# Side-chain replacements in a nanobody designed against HapK

Target, the REDY-like protein HapK from Pseudomonadota: MSAKTIIVFFNLKSTTDESQYLQWAKESDLPTVNTLSSVSSFEVFKGISIFGQDKPSPWDYFEVIHIDSADAFLNDIQTDEMQKIVEQFQSFAEDAHFIVTENILTA

Starting nanobody, numbered sequentially along the chain: QVQLVESGGGLVQAGGSLRLSCAASGSTSIINSMGWYRQAPGKQRELVATITSGGTTNYADSVKGRFTISRDNAKNTVYLQMNSLKPEDTAVYYCRHLGFVRRGLEEYWGQGTQVTVSS

Modelled complex:
Amino acid sequence: MSAKTIIVFFNLKSTTDESQYLQWAKESDLPTVNTLSSVSSFEVFKGISIFGQDKPSPWDYFEVIHIDSADAFLNDIQTDEMQKIVEQFQSFAEDAHFIVTENILTA
Amino acid sequence: QVQLVESGGGLVQAGGSLRLSCAASGSTSIINSMGWYRQAPGKQRELVATITSGGTTNYADSVKGRFTISRDNAKNTVYLQMNSLKPEDTAVYYCRHLGFVRRGLEEYWGQGTQVTVSS
Repeated sequence: MSAKTIIVFFNLKSTTDESQYLQWAKESDLPTVNTLSSVSSFEVFKGISIFGQDKPSPWDYFEVIHIDSADAFLNDIQTDEMQKIVEQFQSFAEDAHFIVTENILTA
Repeated sequence: QVQLVESGGGLVQAGGSLRLSCAASGSTSIINSMGWYRQAPGKQRELVATITSGGTTNYADSVKGRFTISRDNAKNTVYLQMNSLKPEDTAVYYCRHLGFVRRGLEEYWGQGTQVTVSS
């Protein structure tokens, strides 16, 4: 299977207004990325807590991006529009990690 | 830190051929796109051709059928074979490297190489 899942985890910068990030994500990030031909889905998850513990998540947010292939995705994101999205993401976030995974075990 | 070294530009008569090379060195990502953009005097820079590390190519309509992009991943080098050159192809050609790194995307540009096509 050539399909991949990019898992991203990051914190917001201390200077980032969370409501501004969320509005941007809803109005710009999600719509733009979800229209890319290589992307089958893109979702953003807010970190709540460590399972079973009264402690906050070590990461503020997680993104899950299902893509046809890493190569196809790289080709799609070379546009000026996507470069702007990347710059805007970087203005909100710090310590982001982008992990390319593949689903190797399916029921 | 990625460094890009272009070569292969020059002066050629219309209908001739040139081959451009761009070698990337330094901390290049495994997943990247490399290619060529060009800028003629008084015009905006435009995409000419790109190729991803996986071999996916993209060409401007104005060069399709005349230009061929290829790469040698072991050397982190891309080549642009330019055939049937026209005076309209005269420009400074810039190599671009766009790579996925841990923090997202990083972009690097070469210093440019002049291509001049005389009629």

All structures and binding effects described here were computed, and none was measured.

(1) Carrying L98V and R103E, the binder was predicted to interact more weakly with the target than the starting design, which remained the working design. Both positions lie in CDR3, where L98 had grazed target L74, Q78 and Q83, and R103 had grazed target A96 and F98. The variant could not be placed reliably, so the effect of shortening one side chain could not be separated from that of reversing the other's charge.

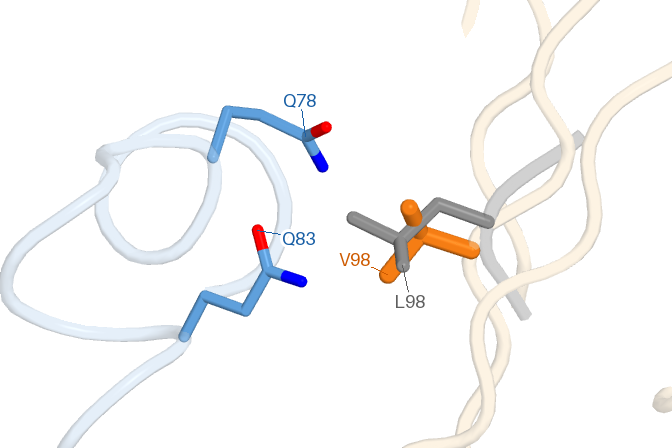
L98V near target Q78 and Q83, with the old side chain in gray, the new one in orange and target residues in blue. In every panel, a dashed line is a polar contact in that particular model; the discussion ignores those that don't recur across predictions.

(2) Relative to the working design, S33Q in CDR1 with G55H in CDR2 was predicted to bind worse, and the pair was dropped. Binder S33 had rested against target L74 and hydrogen-bonded to target Q78, while G55 lay at the fringe of target D71. No dependable binding mode emerged. Either larger side chain may have crowded the target helix.

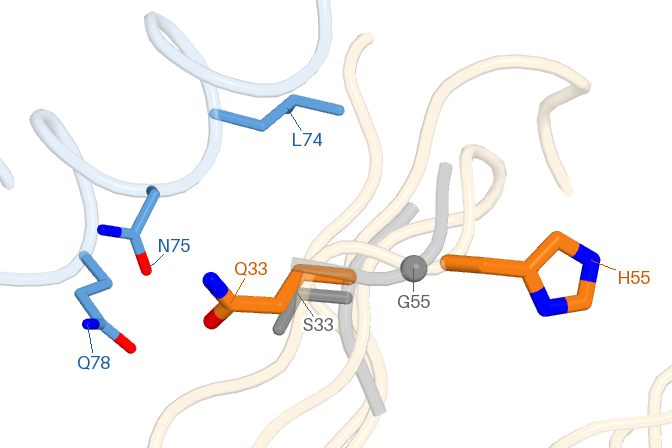
S33Q and G55H with target L74, N75 and Q78.

(3) The pairing of S33Y with L105I impaired predicted binding and was not kept. Tyrosine put a bulky ring where serine had met target L74 and Q78. In CDR3, isoleucine moved the branch point of a side chain that had packed against target I77 and V86. Either could have spoiled a close fit, but the variant's position on the target was too uncertain to tell.

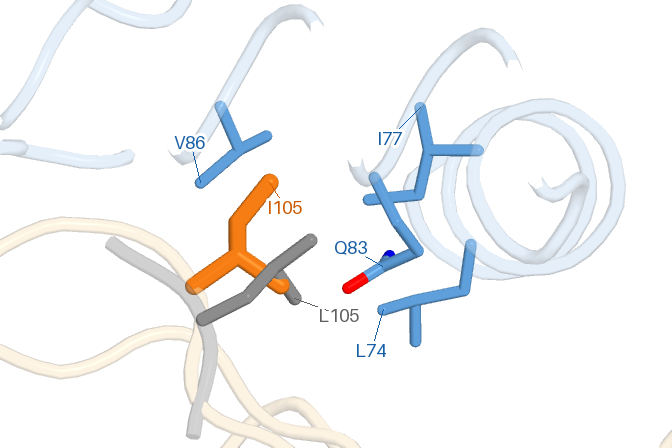
L105I with target L74, I77, Q83 and V86.

(4) Carrying T52I in CDR2, the binder was expected to bind worse than the working design, and threonine was retained. T52 had both packed against target D71 and hydrogen-bonded to it. The variant gave no trustworthy complex, but isoleucine has no hydroxyl, and leaving the aspartate beside a nonpolar group was a plausible cost.

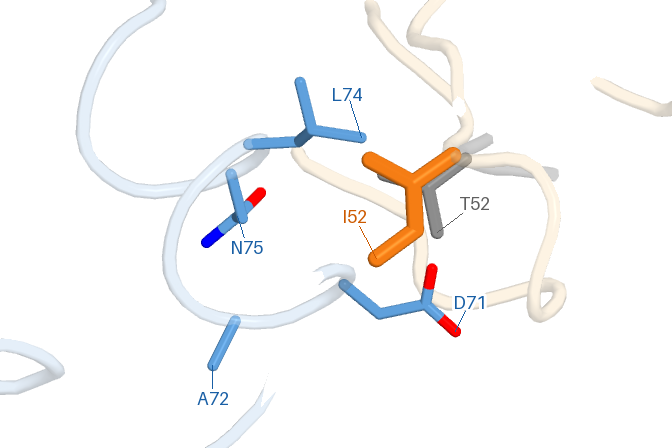
T52I with target D71, A72, L74 and N75.

(5) With F100Y and L105N in CDR3, predicted binding deteriorated, and both were discarded. Binder F100 had lain against target F73 and L74, and L105 against target I77 and V86. Each replacement brought a polar group to a hydrophobic surface, where shedding water is costly. No reliable placement was found, and neither could be blamed individually.

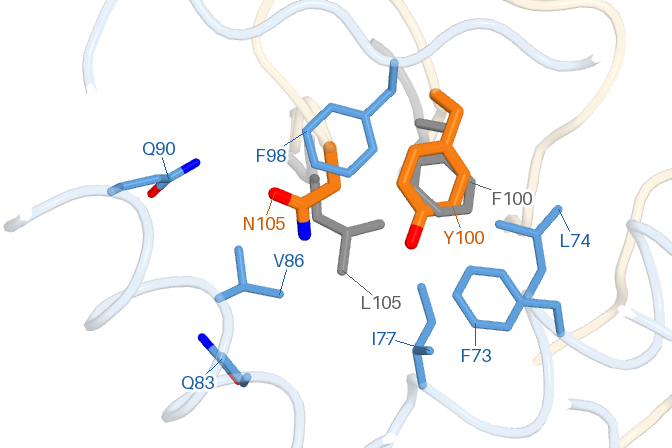
F100Y and L105N with target F73, L74, I77 and V86 and their neighbors.

(6) Carrying T56M in CDR2 and R102Y in CDR3, the binder formed a stronger predicted interaction and became the working design. T56 had hydrogen-bonded to target D71 and packed against target N75. Methionine gave up that bond but stretched across target D71, A72 and N75. Y102 lost the arginine's hydrogen bond to target H97, while still packing against it and keeping the backbone hydrogen bond to target F98. Elsewhere, binder N58 gained a hydrogen bond to target N75, and binder R96 gained one to the backbone of target Q78. Broader packing and the new bonds may have outweighed the losses, though neither replacement was tested alone.

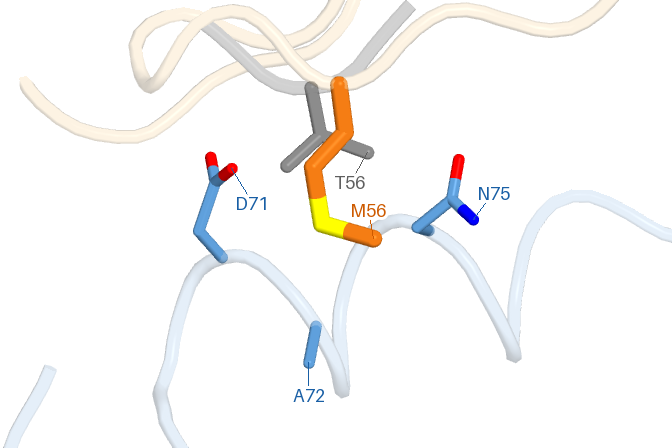
T56M with target D71, A72 and N75.

(7) Relative to the working design, R103Y in CDR3 was predicted to bind better, and it was carried forward. Like arginine, tyrosine only brushed target A96 and F98, although it also came near target Q90. Binder F100 newly packed against target I77, which suggested that the benefit was partly indirect, through the seating of the loop.

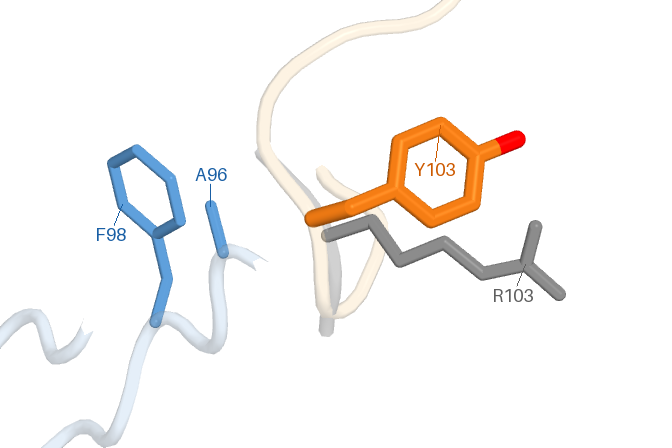
R103Y with target A96 and F98.

(8) Y103F, at the same position, impaired predicted binding, so tyrosine stayed. Phenylalanine kept the light contact with target A96 and F98 but no longer reached target Q90. The hydroxyl therefore appeared useful at this edge of the interface, although no hydrogen bond to the target accounted for it.

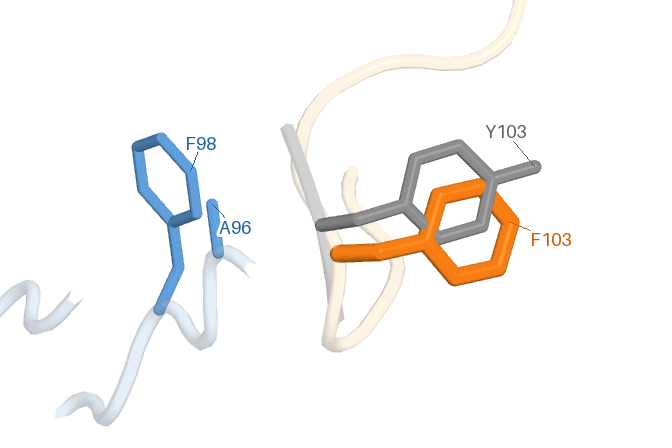
Y103F with target A96 and F98.

(9) Carrying N32Y in CDR1, the binder was predicted to bind far worse than the working design, and asparagine was retained. Both residues merely skimmed target L74, and the losses appeared elsewhere. Binder T52 no longer packed against target N75, binder N58 lost its hydrogen bond to that residue, and binder F100 left target A70. The large ring may have displaced the neighboring loops.

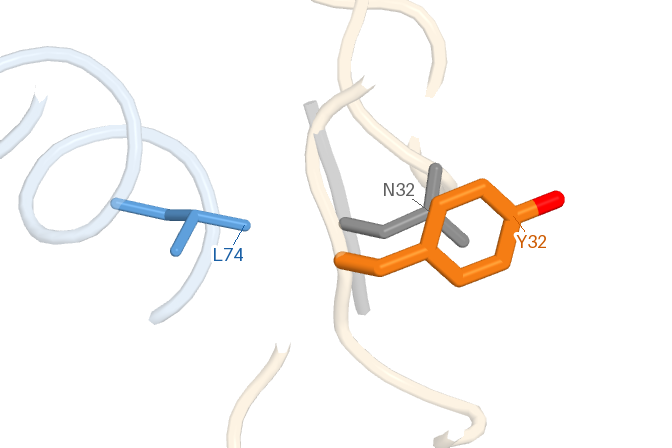
N32Y with target L74.

(10) With I31F in CDR1, predicted binding deteriorated, and the replacement was set aside. Phenylalanine packed against target A70 as isoleucine had, but binder F100 lost its contact with that alanine and binder L98 its packing against target L74. The added bulk seemed to hold CDR3 away without finding a new partner.

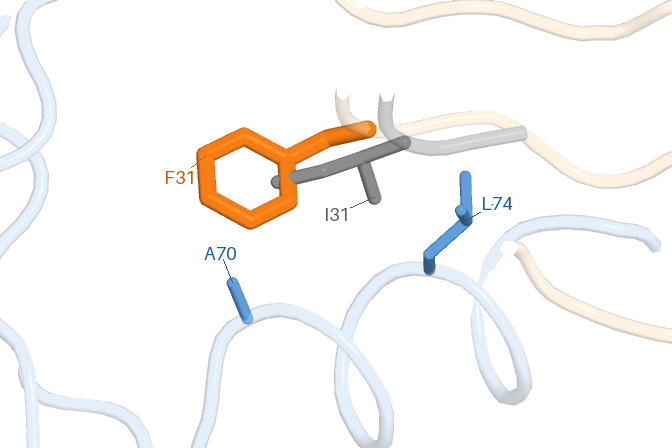
I31F with target A70 and L74.

(11) Carrying M56S in CDR2, the binder formed a much weaker predicted interaction than the working design, so methionine stayed. M56 had covered target D71, A72 and N75, whereas the serine variant had no convincing orientation on the target. Serine restored a hydroxyl like that of the original threonine but offered less nonpolar surface than either predecessor, suggesting that packing mattered here.

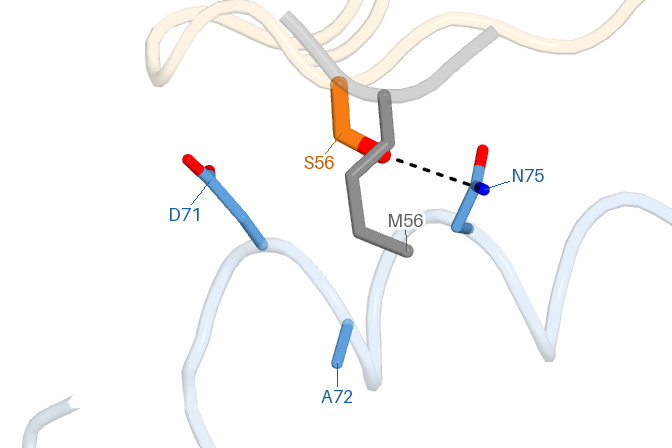
M56S with target D71, A72 and N75.

(12) Relative to the working design, F100M in CDR3 was predicted to bind worse and was not adopted. The phenyl ring had spanned target A70, F73, L74 and I77, while methionine packed only against L74. Hydrophobicity alone seemed insufficient, since a slender, flexible chain did not cover the patch as the broad ring had.

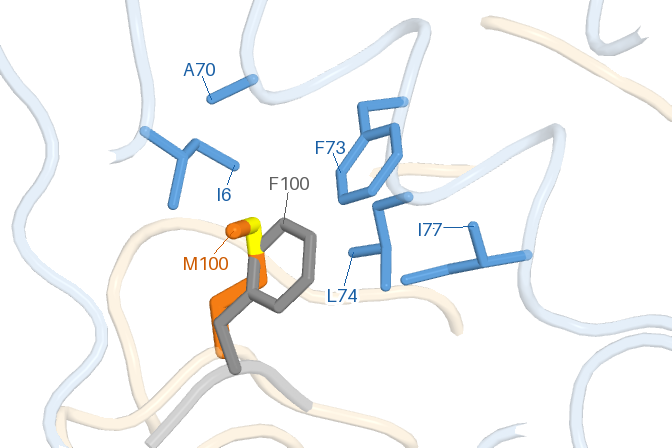
F100M with target I6, A70, F73, L74 and I77.

(13) G104L in CDR3 greatly impaired predicted binding, and glycine was kept. Glycine had lain at the margin of target F98, whereas leucine glanced off target Q90. Binder Y103 gained packing against target A96, but binder F100 lost target A70 and F73, and binder Y102 no longer packed against target H97. Glycine permits backbone angles that are unfavorable for other residues, so its replacement may have reshaped the loop.

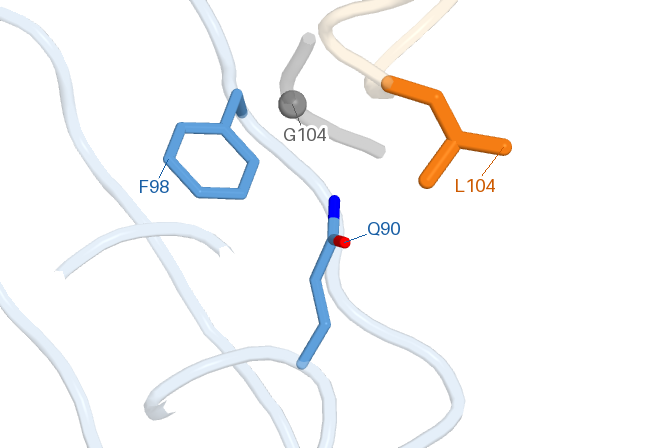
G104L with target Q90 and F98.

(14) Carrying E107K in CDR3, the binder was expected to bind better, and this variant became the working design. Glutamate had made only marginal contact with target Q83. Lysine hydrogen-bonded to Q83 and formed a salt bridge with target E87. The likely explanation was charge complementarity, with a long, positive side chain replacing a negative one near an acidic residue.

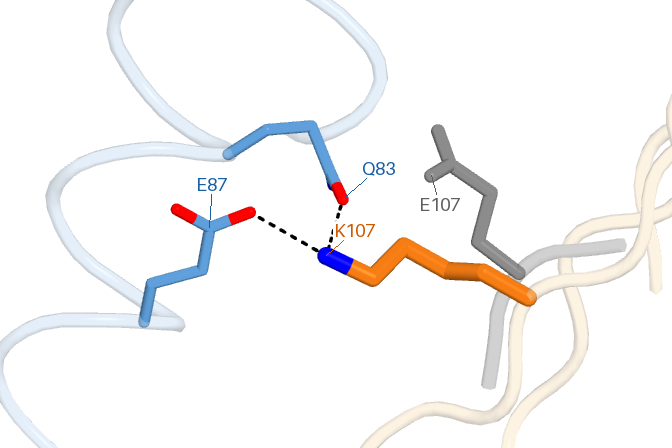
E107K with target Q83 and E87.

(15) With S33T in CDR1, predicted binding deteriorated sharply, and serine was retained. Threonine kept a hydroxyl but lost both the hydrogen bond to target Q78 and the packing against target L74, remaining only loosely near them. Binder I31 gained contact with target L74, while binder F100 lost target A70. The site apparently lacked room for even an extra methyl group, consistent with the earlier paired variants containing glutamine or tyrosine here.

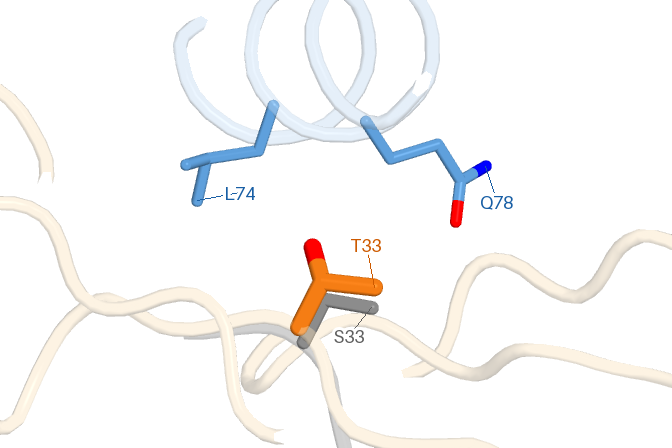
S33T with target L74 and Q78.

(16) Carrying N58I in CDR2, the binder formed a weaker predicted interaction than the working design, and the replacement was dropped. Isoleucine packed against target N75 but could not reproduce the asparagine's hydrogen bond to it. Binder T52 and M56 also lost their packing against that residue, suggesting that the bond had helped hold CDR2 against the helix.

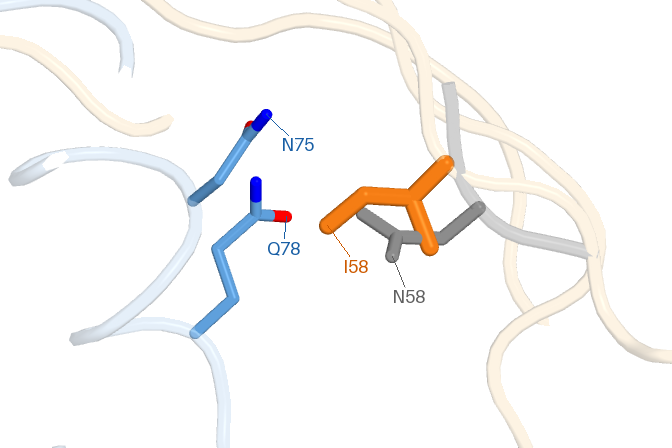
N58I with target N75 and Q78.

The best design overall carried T56M, R102Y, R103Y and E107K. It was predicted to bind far better than the starting nanobody, with moderate confidence in the modelled interface.

Final nanobody: QVQLVESGGGLVQAGGSLRLSCAASGSTSIINSMGWYRQAPGKQRELVATITSGGMTNYADSVKGRFTISRDNAKNTVYLQMNSLKPEDTAVYYCRHLGFVYYGLEKYWGQGTQVTVSS

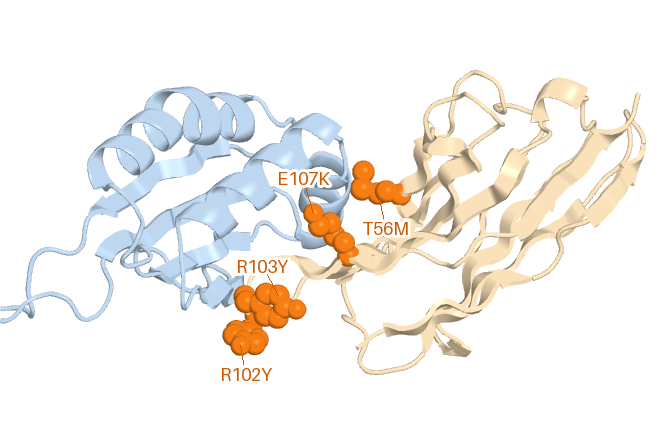
The final complex, with the target in pale blue, the binder in pale orange and side chains that differ from the start as orange spheres.

Against HapK, the predictions favored hydrophobic CDR3 side chains on the nonpolar helical surface. Binder F100 supplied a broad ring over target A70, F73, L74 and I77, supported by binder L98 on L74 and Q78, L105 on I77 and V86, and I31 from CDR1 on A70. Along the target strand, binder Y102 packed against H97 and made a backbone hydrogen bond to F98, and tyrosine was preferred to arginine or phenylalanine at binder position 103.

Around this patch, the predictions favored compact polar partners, with binder S33 and T50 hydrogen-bonding to target Q78, T52 and the G54 backbone to target D71, and N58 to target N75. Binder position 56 suited a long nonpolar chain across target D71, A72 and N75, and position 107 a positive side chain reaching target Q83 and E87.

The predictions disfavored added bulk at binder positions 31, 32, 33 and 104, nonpolar replacements at 52 and 58, serine at 56 and loss of the ring at 100. Slight contact did not make a position safe to change, as replacing binder N32 or G104 caused some of the largest predicted losses.